# Fitting a small binder around a strand leucine and its arginines

A leucine on a strand stands out at this site: a greasy side chain in a neighborhood with several arginines. A binder here has to deal with oil and positive charge at once. The target is a coenzyme Q-binding protein COQ10 START domain-containing protein from an unclassified gammaproteobacterium, and the sequence shown may be one domain of it. The binder is a 66-residue miniprotein.

Target: MREVRRSALVSYTALQMFDLVADVERYPEFLPWCSGASVIEREGEHVIARLALARGRTRAEFTTRNRLVTGEFLEMHLVEGPFTMLDGRWDFRQIGGSGSRVELLMRFETRSSLAGLLLGPTFESICNQLVDAFVRRARSVYV

Starting binder: EEFDAIKEKYGYDVIAYPEDEDGFRIYEFRNLKTGKRYRFTSALSEAAFRRLLEEFIKEEQEEEEQ

This is the structural model for those sequences.
Amino acid sequence: MREVRRSALVSYTALQMFDLVADVERYPEFLPWCSGASVIEREGEHVIARLALARGRTRAEFTTRNRLVTGEFLEMHLVEGPFTMLDGRWDFRQIGGSGSRVELLMRFETRSSLAGLLLGPTFESICNQLVDAFVRRARSVYV
Amino acid sequence: EEFDAIKEKYGYDVIAYPEDEDGFRIYEFRNLKTGKRYRFTSALSEAAFRRLLEEFIKEEQEEEEQ
Repeated sequence: MREVRRSALVSYTALQMFDLVADVERYPEFLPWCSGASVIEREGEHVIARLALARGRTRAEFTTRNRLVTGEFLEMHLVEGPFTMLDGRWDFRQIGGSGSRVELLMRFETRSSLAGLLLGPTFESICNQLVDAFVRRARSVYV
Repeated sequence: EEFDAIKEKYGYDVIAYPEDEDGFRIYEFRNLKTGKRYRFTSALSEAAFRRLLEEFIKEEQEEEEQ
């Protein structure tokens, strides 16, 4: 089982950072590993999303059921993919009038296979870079 | 230097690590009263990060007082 925890203090509001993370269909625009992203279903506070990952030789697709509470958090739970488990949570906390704390906790385990041996370290590396990637996206989107 | 006022005013020690190739820096700081440690990444200038960190610390101290 692998675990990634990363956090940042940013000069964007909790809502601004939440909106970037929640806009899954835009991930291919700025996440180099993300070769595809789609929303399969939206219902209430839940979204079912499918992501395609491509990095080096590693290819994978997976589907999560996400629970969103606007400006506060986004949870991710595995529906389908090359994992035995995948659970994640983004937390967003407003700081003052114009800043926020952004935190990602991701826990996952890949299937026992040759593909899983490549996917595990690759996905861990990707997750370790996610917070920075969204901070860079915020700099380009919010002036 | 930029963080000396934070140490004196709020009782936090701050370490800023070298900037990486993308302009991101890791900051570690410790609440000297409680020993609690924090680790944040940021691409802000040191001055901007210091100001935001002060607001974070004030909110943390207000929560502890309640």

The leucine is L9. Around it lie S7 and A8 on the same strand, R93, I95 and R101 on other strands, and D132, V135, R136 and R139 on a helix. Every structure and every effect on binding described here is computed by a structure prediction model that scores its own interfaces; none is measured.

Each step changes the best design so far, called the reference.

## D22H

What happens when the binder's loop residue D22 becomes histidine? The replacement removes a negative charge. The starting design has no reliable predicted pose, so what D22 touches is unknown.

Result: The change is predicted to be harmless, with no real gain or loss, and the reference stays as it is. There is still no dependable pose, so the contacts offer no explanation.

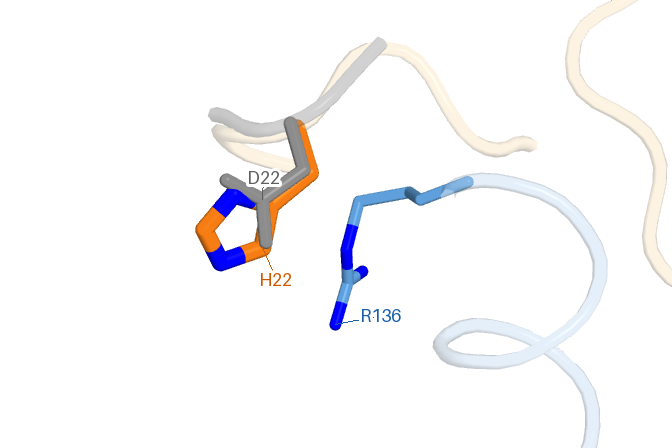
Close-up of D22H, with the old side chain in gray, the new one in orange and the target's R136 in blue. Throughout, dashed lines are the polar contacts of just the one model drawn; the description keeps to bonds found in a majority of the models.

## F56R

Can F56, on the binder's second helix, give way to arginine? This swaps a large aromatic ring for a long, positively charged chain. The old contacts cannot be read with confidence.

Result: Predicted affinity is lower, and the reference is kept. No trustworthy pose emerges, but a likely reason is that a positive charge suits a site rich in arginines poorly.

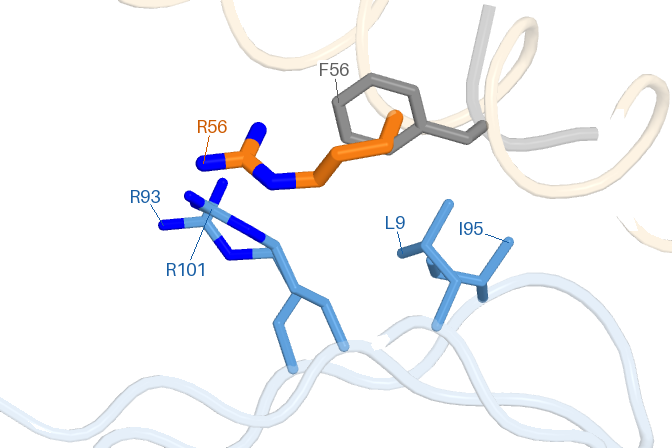
Close-up of F56R with the target's L9, R93, I95 and R101.

## F24Y + F56I

Now two replacements together: loop residue F24 gains a hydroxyl as tyrosine, and F56 becomes the smaller, non-aromatic isoleucine. Does the pair help? Neither phenylalanine has a reliable contact to report.

Result: The modelled interface deteriorates, so the reference does not change. Without a confident pose, the loss cannot be assigned to either replacement.

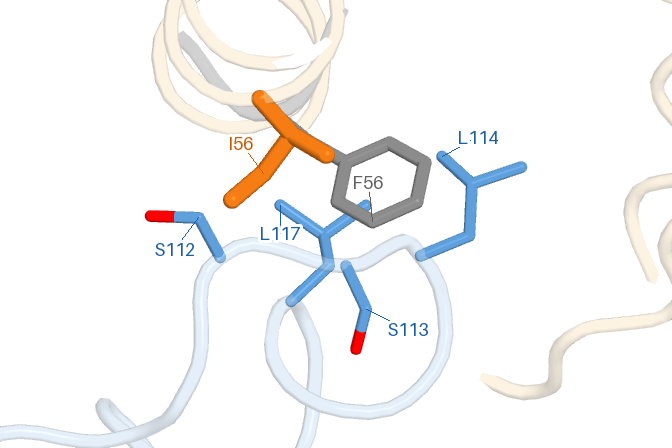
Close-up of F56I, the old binder laid onto the new pose, with the target's S112, S113, L114 and L117.

## F24W + E59Y

What if F24 becomes the bulkier tryptophan while E59, on the second helix, trades its charge for a tyrosine ring? The old contacts remain uncertain at both positions.

Result: The pair is computed to be unfavorable, and the reference stands. Again the pose is too uncertain to say why.

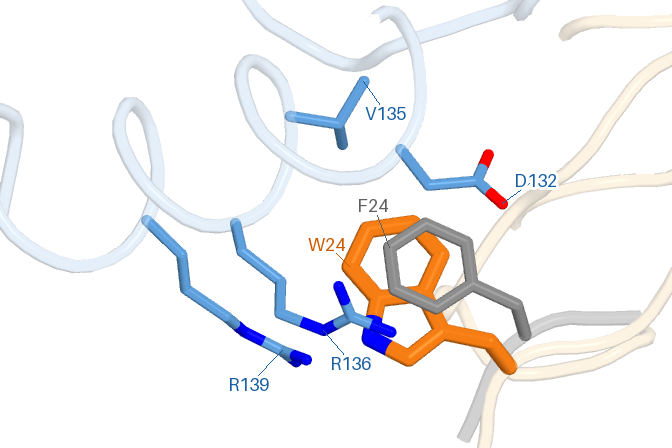
Close-up of F24W with the target's D132, V135, R136 and R139.

## Y38F + L53A

Y38 sits on the third strand and L53 on the second helix. One replacement removes a hydroxyl, the other most of a side chain. Would this much trimming cost anything? No old contacts can be stated.

Result: The modelled interface improves greatly, and this pair becomes the new reference. Contacts can now be read, yet F38 only grazes R101 and A53 only grazes L9. Such light touches do not explain so large a gain, and the two replacements are never separated.

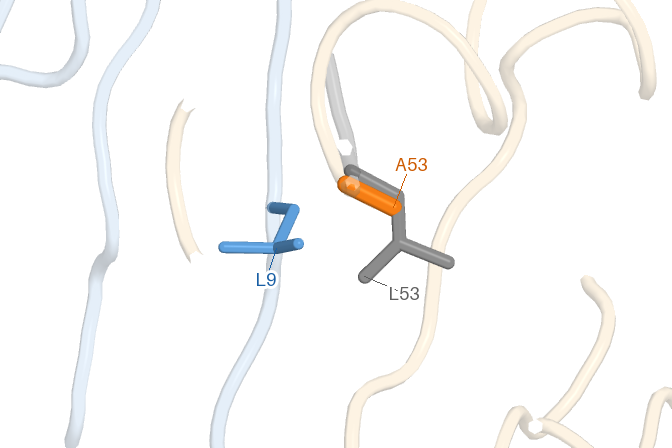
Close-up of L53A with the target's L9.

## F40Y + E55S

F40, on the third strand, lies against the target's S7, A8, L9 and R101. E55, on the second helix, lightly meets I95, G96 and G97. Can F40 take a hydroxyl while E55 shrinks to serine?

Result: Predicted affinity is lower, and the reference is retained. Y40 keeps all four neighbors, while S55 reaches only I95. F56 gains contact with R93 and R101, but E60 loses its salt bridge with R93, which may be part of the cost.

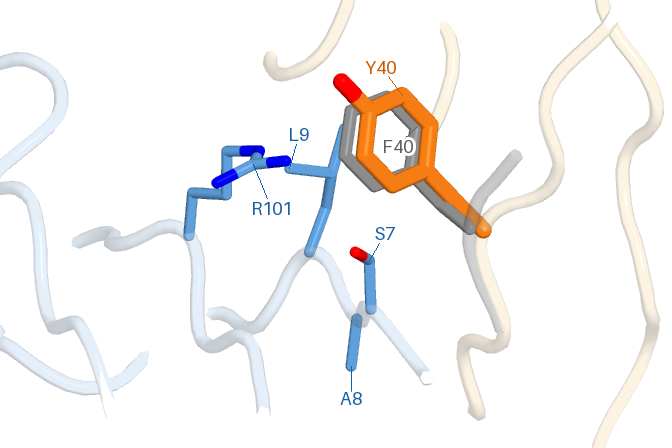
Close-up of F40Y with the target's S7, A8, L9 and R101.

## F24W + E55L

F24 rests on D132, V135 and R136, and E55 is still in light contact with I95, G96 and G97. Do a larger ring at 24 and a greasy leucine at 55 strengthen the grip?

Result: The pair is predicted to be very harmful, so the reference is unchanged. W24 no longer reaches R136, and L55 makes only slight contact with I95 and G96. Hydrogen bonds from T41 and S42 to the backbone of L9 also vanish, a plausible reason for the drop. D20 moves away from D132, whose negative charge it shares, but that does not rescue the design.

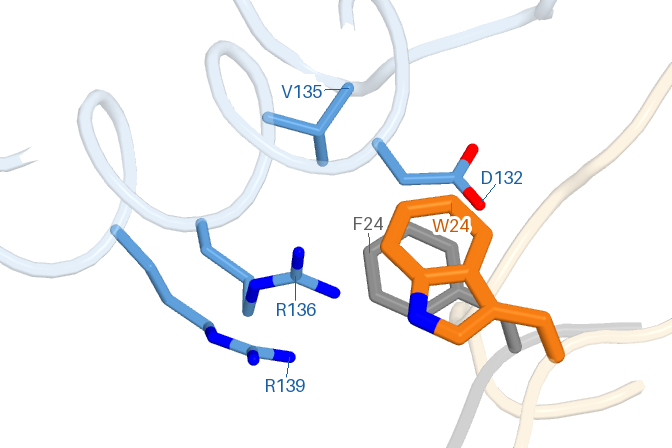
Close-up of F24W with the target's D132, V135, R136 and R139.

## E59Q

The side chain of E59 hydrogen-bonds to the backbone of G96. What does glutamine, similar in size but uncharged, do in its place?

Result: The replacement is computed to be favorable and is carried forward as the new reference. Q59 hydrogen-bonds to the backbone of both Q94 and G96. The likely benefit is that extra bond, made by a side chain of nearly the same shape.

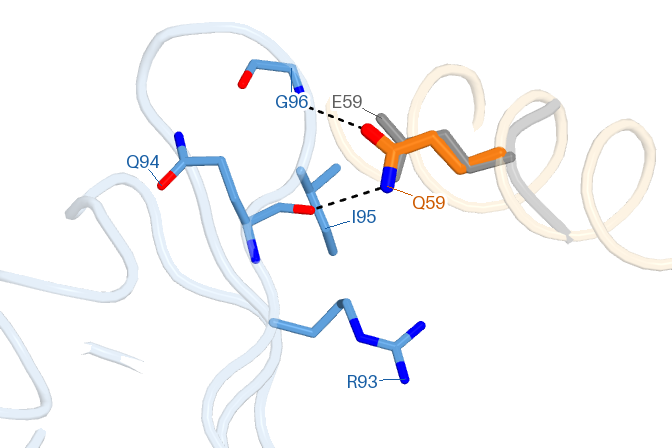
Close-up of E59Q with the target's R93, Q94, I95 and G96.

## R39I

R39, on the third strand, just brushes S7. Is its positive charge dispensable, so that isoleucine can stand in?

Result: The modelled interface deteriorates, and the reference holds. I39 brushes S7 just as lightly, and E55 even gains contact with I95, so the contacts do not explain the loss.

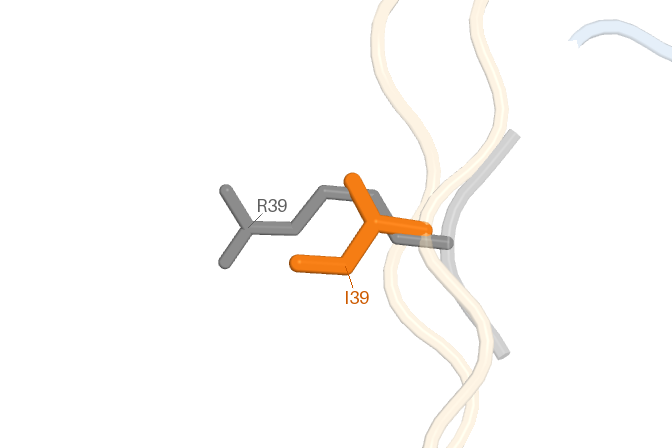
Close-up of R39I, with no target residue near enough to be drawn.

## F24L

F24 packs against D132, V135 and R136. Is a smaller, non-aromatic leucine enough here?

Result: Predicted affinity is higher, and L24 joins the reference. It keeps D132 and R136 but gives up V135. Nearby, D22 forms a backbone hydrogen bond to R139, T41 hydrogen-bonds to R6, and L44 meets S11; T41 loses contact with A8, and Q59 its bond to the backbone of G96. Perhaps the smaller side chain lets its neighbors settle closer.

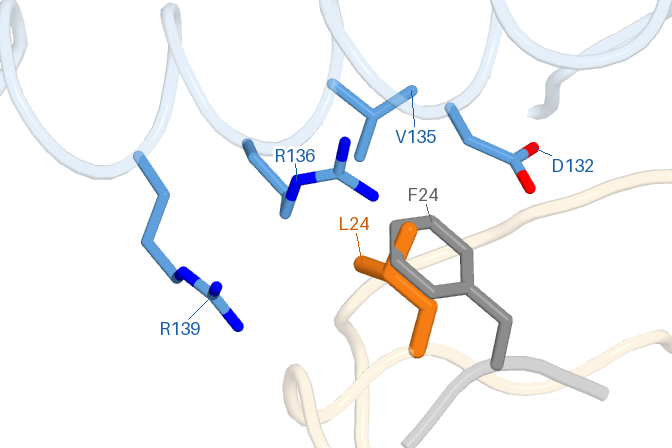
Close-up of F24L with the target's D132, V135, R136 and R139.

## I26W + F40Y

I26, on the second strand, makes slight contact with R6, while F40 still covers S7, A8, L9 and R101. Does a broad tryptophan at 26, paired with tyrosine at 40, add anything?

Result: Predicted affinity barely moves, and the reference remains in place. W26 packs firmly on R6, and Y40 keeps its four neighbors. E55 gains I95 and Q59 regains the backbone of G96, but L44 loses S11, F56 loses L9, and Q59 loses R93. Gains and losses may simply cancel.

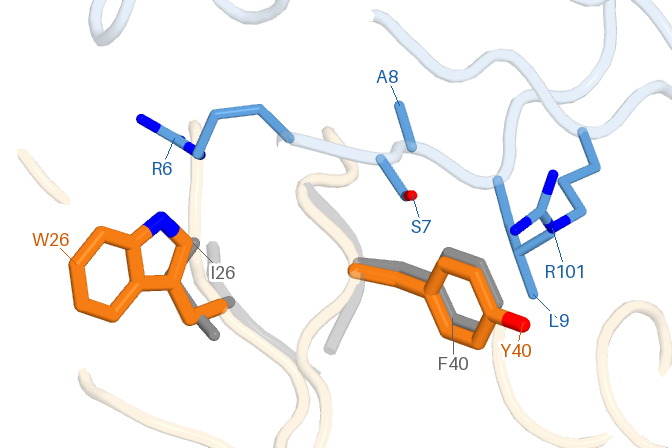
Close-up of I26W and F40Y with the target's R6, S7, A8, L9 and R101.

## F40L + Q59M

Can both positions turn to flexible, greasy side chains? F40 touches S7, A8, L9 and R101; Q59 hydrogen-bonds to R93 and to the backbone of Q94.

Result: The pair is predicted to be harmful, and the reference carries on. L40 retains only S7 and L9. M59 packs on R93 and I95 but cannot replace the hydrogen bonds, a likely share of the loss. F56 also loses L9, T41 its bond to D132, and L44 its contact with S11, despite new contacts from L24 to V135, T41 to A8 and E55 to I95.

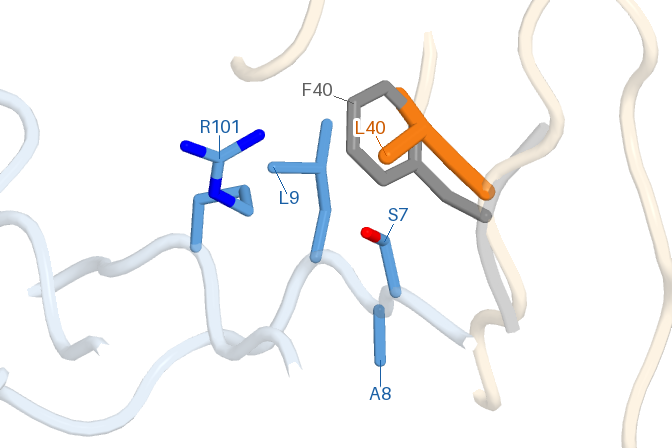
Close-up of F40L with the target's S7, A8, L9 and R101.

## F40M

Here position 40 is tested alone. Can methionine, long and flexible, replace the ring that lies on S7, A8, L9 and R101?

Result: The modelled interface deteriorates sharply, so F40 stays in the reference. M40 loses only A8 directly, but F56 loses L9, Q59 loses R93, and L52 trades V10 for G99. New contacts from E55 to I95 and from the backbone of R39 to S7 do not make up for this. A flexible chain probably fills the space less well than a rigid ring.

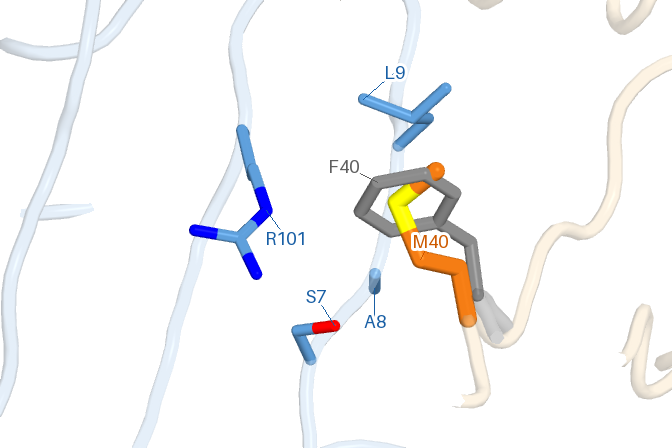
Close-up of F40M with the target's S7, A8, L9 and R101.

## I26Y

I26 has only a faint contact with R6. Could tyrosine, with a ring and a hydroxyl, find more to hold?

Result: The replacement is computed to be unfavorable, and the reference keeps I26. Y26 does pack on D132 and hydrogen-bond to it, F56 gains R93, and D20 no longer crowds D132 with like charge. But E60 loses its salt bridge with R101, which may outweigh the gains.

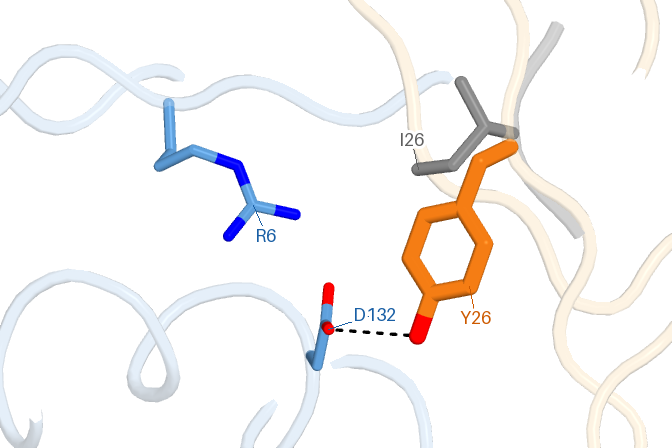
Close-up of I26Y with the target's R6 and D132.

## D22F + T41V

D22 packs on R136, forms a salt bridge with it, and makes a backbone hydrogen bond to R139. T41, on the third strand, hydrogen-bonds to R6 and D132 and pairs backbone to backbone with S7 and L9. What if both become hydrophobic?

Result: The modelled interface improves, and the pair enters the reference. F22 loses the salt bridge but keeps its packing on R136 and its backbone bond to R139. V41 keeps the strand pairing and packs on A8 and D132. E55 gains G96, while Q59 loses R93. Added greasy contact may repay the lost polar bonds, though the pair hides which replacement matters.

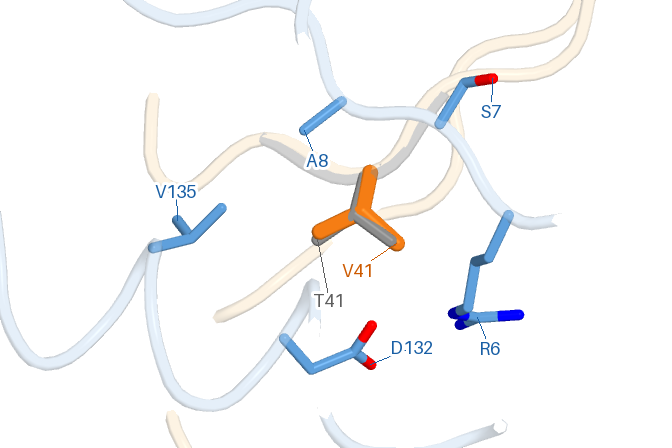
Close-up of T41V with the target's R6, S7, A8, D132 and V135.

## F49Y + F56V

Both residues sit on the second helix. F49 packs on L9, and F56 on L9, I95 and R101. Can one take a hydroxyl and the other lose its ring?

Result: Predicted affinity is far lower, and the reference is untouched. The confident pose disappears, so no new contacts can be given. Losing aromatic bulk over L9 is a plausible cause, but the two effects are not separated.

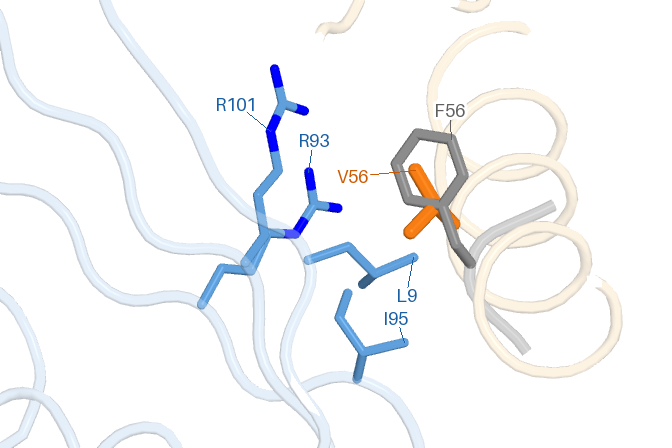
Close-up of F56V with the target's L9, R93, I95 and R101.

## F29I + E60W

F29, on the second strand, packs on L9. E60, on the second helix, forms salt bridges with R93 and R101. Can the binder spare both the ring and the charge?

Result: The pair is predicted to be harmless, neither raising nor lowering affinity noticeably, and the reference stays. I29 has no lasting contact with the target, and W60 only skims R101. V41 gains R6, but the contacts do not really explain why so little changes.

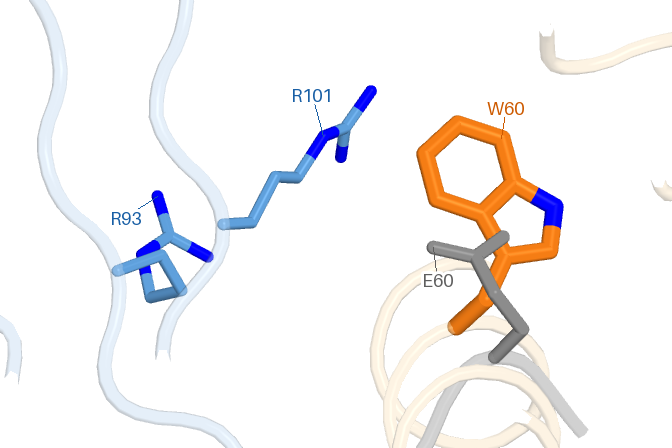
Close-up of E60W with the target's R93 and R101.

## L24N + A43Q

L24 packs on D132 and R136, and loop residue A43 lightly touches V135 and R139. Would two polar amides serve better beside these charged residues?

Result: The pair is predicted to be very harmful, and the reference is not replaced. N24 hydrogen-bonds to D132 and Q43 to R139, yet F22 loses both R136 and R139, and F29 loses L9. E55 gains I95. The new polar bonds probably do not repay the lost packing.

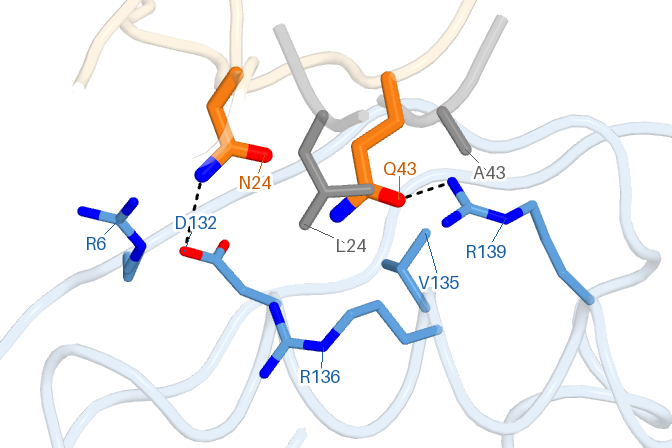
Close-up of L24N and A43Q with the target's R6, D132, V135, R136 and R139.

## The overall best design

The best design is the one reached with D22F + T41V. It also carries Y38F, L53A, E59Q and F24L, and its modelled interface is confident and far better than the starting one.

Final binder: EEFDAIKEKYGYDVIAYPEDEFGLRIYEFRNLKTGKRFRFVSALSEAAFRRLAEEFIKQEQEEEEQ

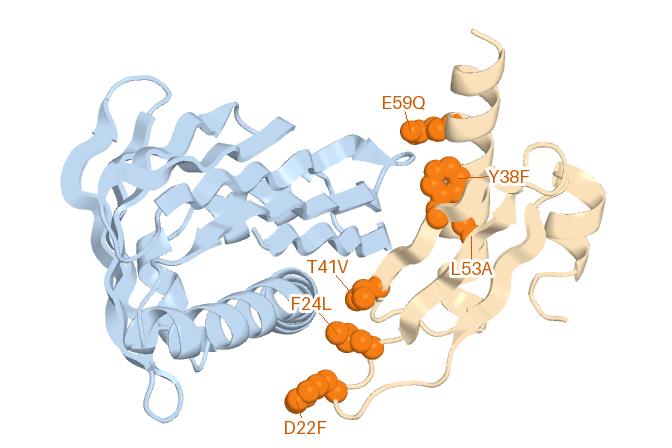
The whole final complex, with the target in pale blue, the binder in pale orange, and the side chains that differ from the start as orange spheres.

## What this target wants from a binder

The predictions favor an aromatic cluster over L9. F40 is the clearest case: methionine alone is computed to be much worse, and leucine also loses in a pair. Tyrosine keeps the contacts but never improves a pair. F56 should probably stay aromatic too, since arginine, isoleucine and valine all accompany losses, the last two in pairs. F49 and F29 also pack on L9, but their own importance is unsettled.

Position 24, facing D132 and R136, favors a mid-sized greasy side chain. Leucine beats phenylalanine in a direct comparison, while tryptophan, tyrosine and asparagine appear only in losing pairs. At 22 and 41, phenylalanine and valine are favored together. Position 41 also pairs its backbone with S7 and L9, so that strand should be left undisturbed.

Glutamine suits position 59, where it can hydrogen-bond to the target's backbone. E60 and E63 offer negative charge to R93 and R101, which is sensible chemistry, although the E60W pair shows no predicted penalty. I26 and R39 are best left alone: tyrosine at 26 and isoleucine at 39 are each predicted to be harmful.

What to avoid, then, is flexible or undersized replacements for F40, positive charge at 56, and polar side chains bought at the price of packing. D20 still sits near the like-charged D132, a possible weak spot that no step tests.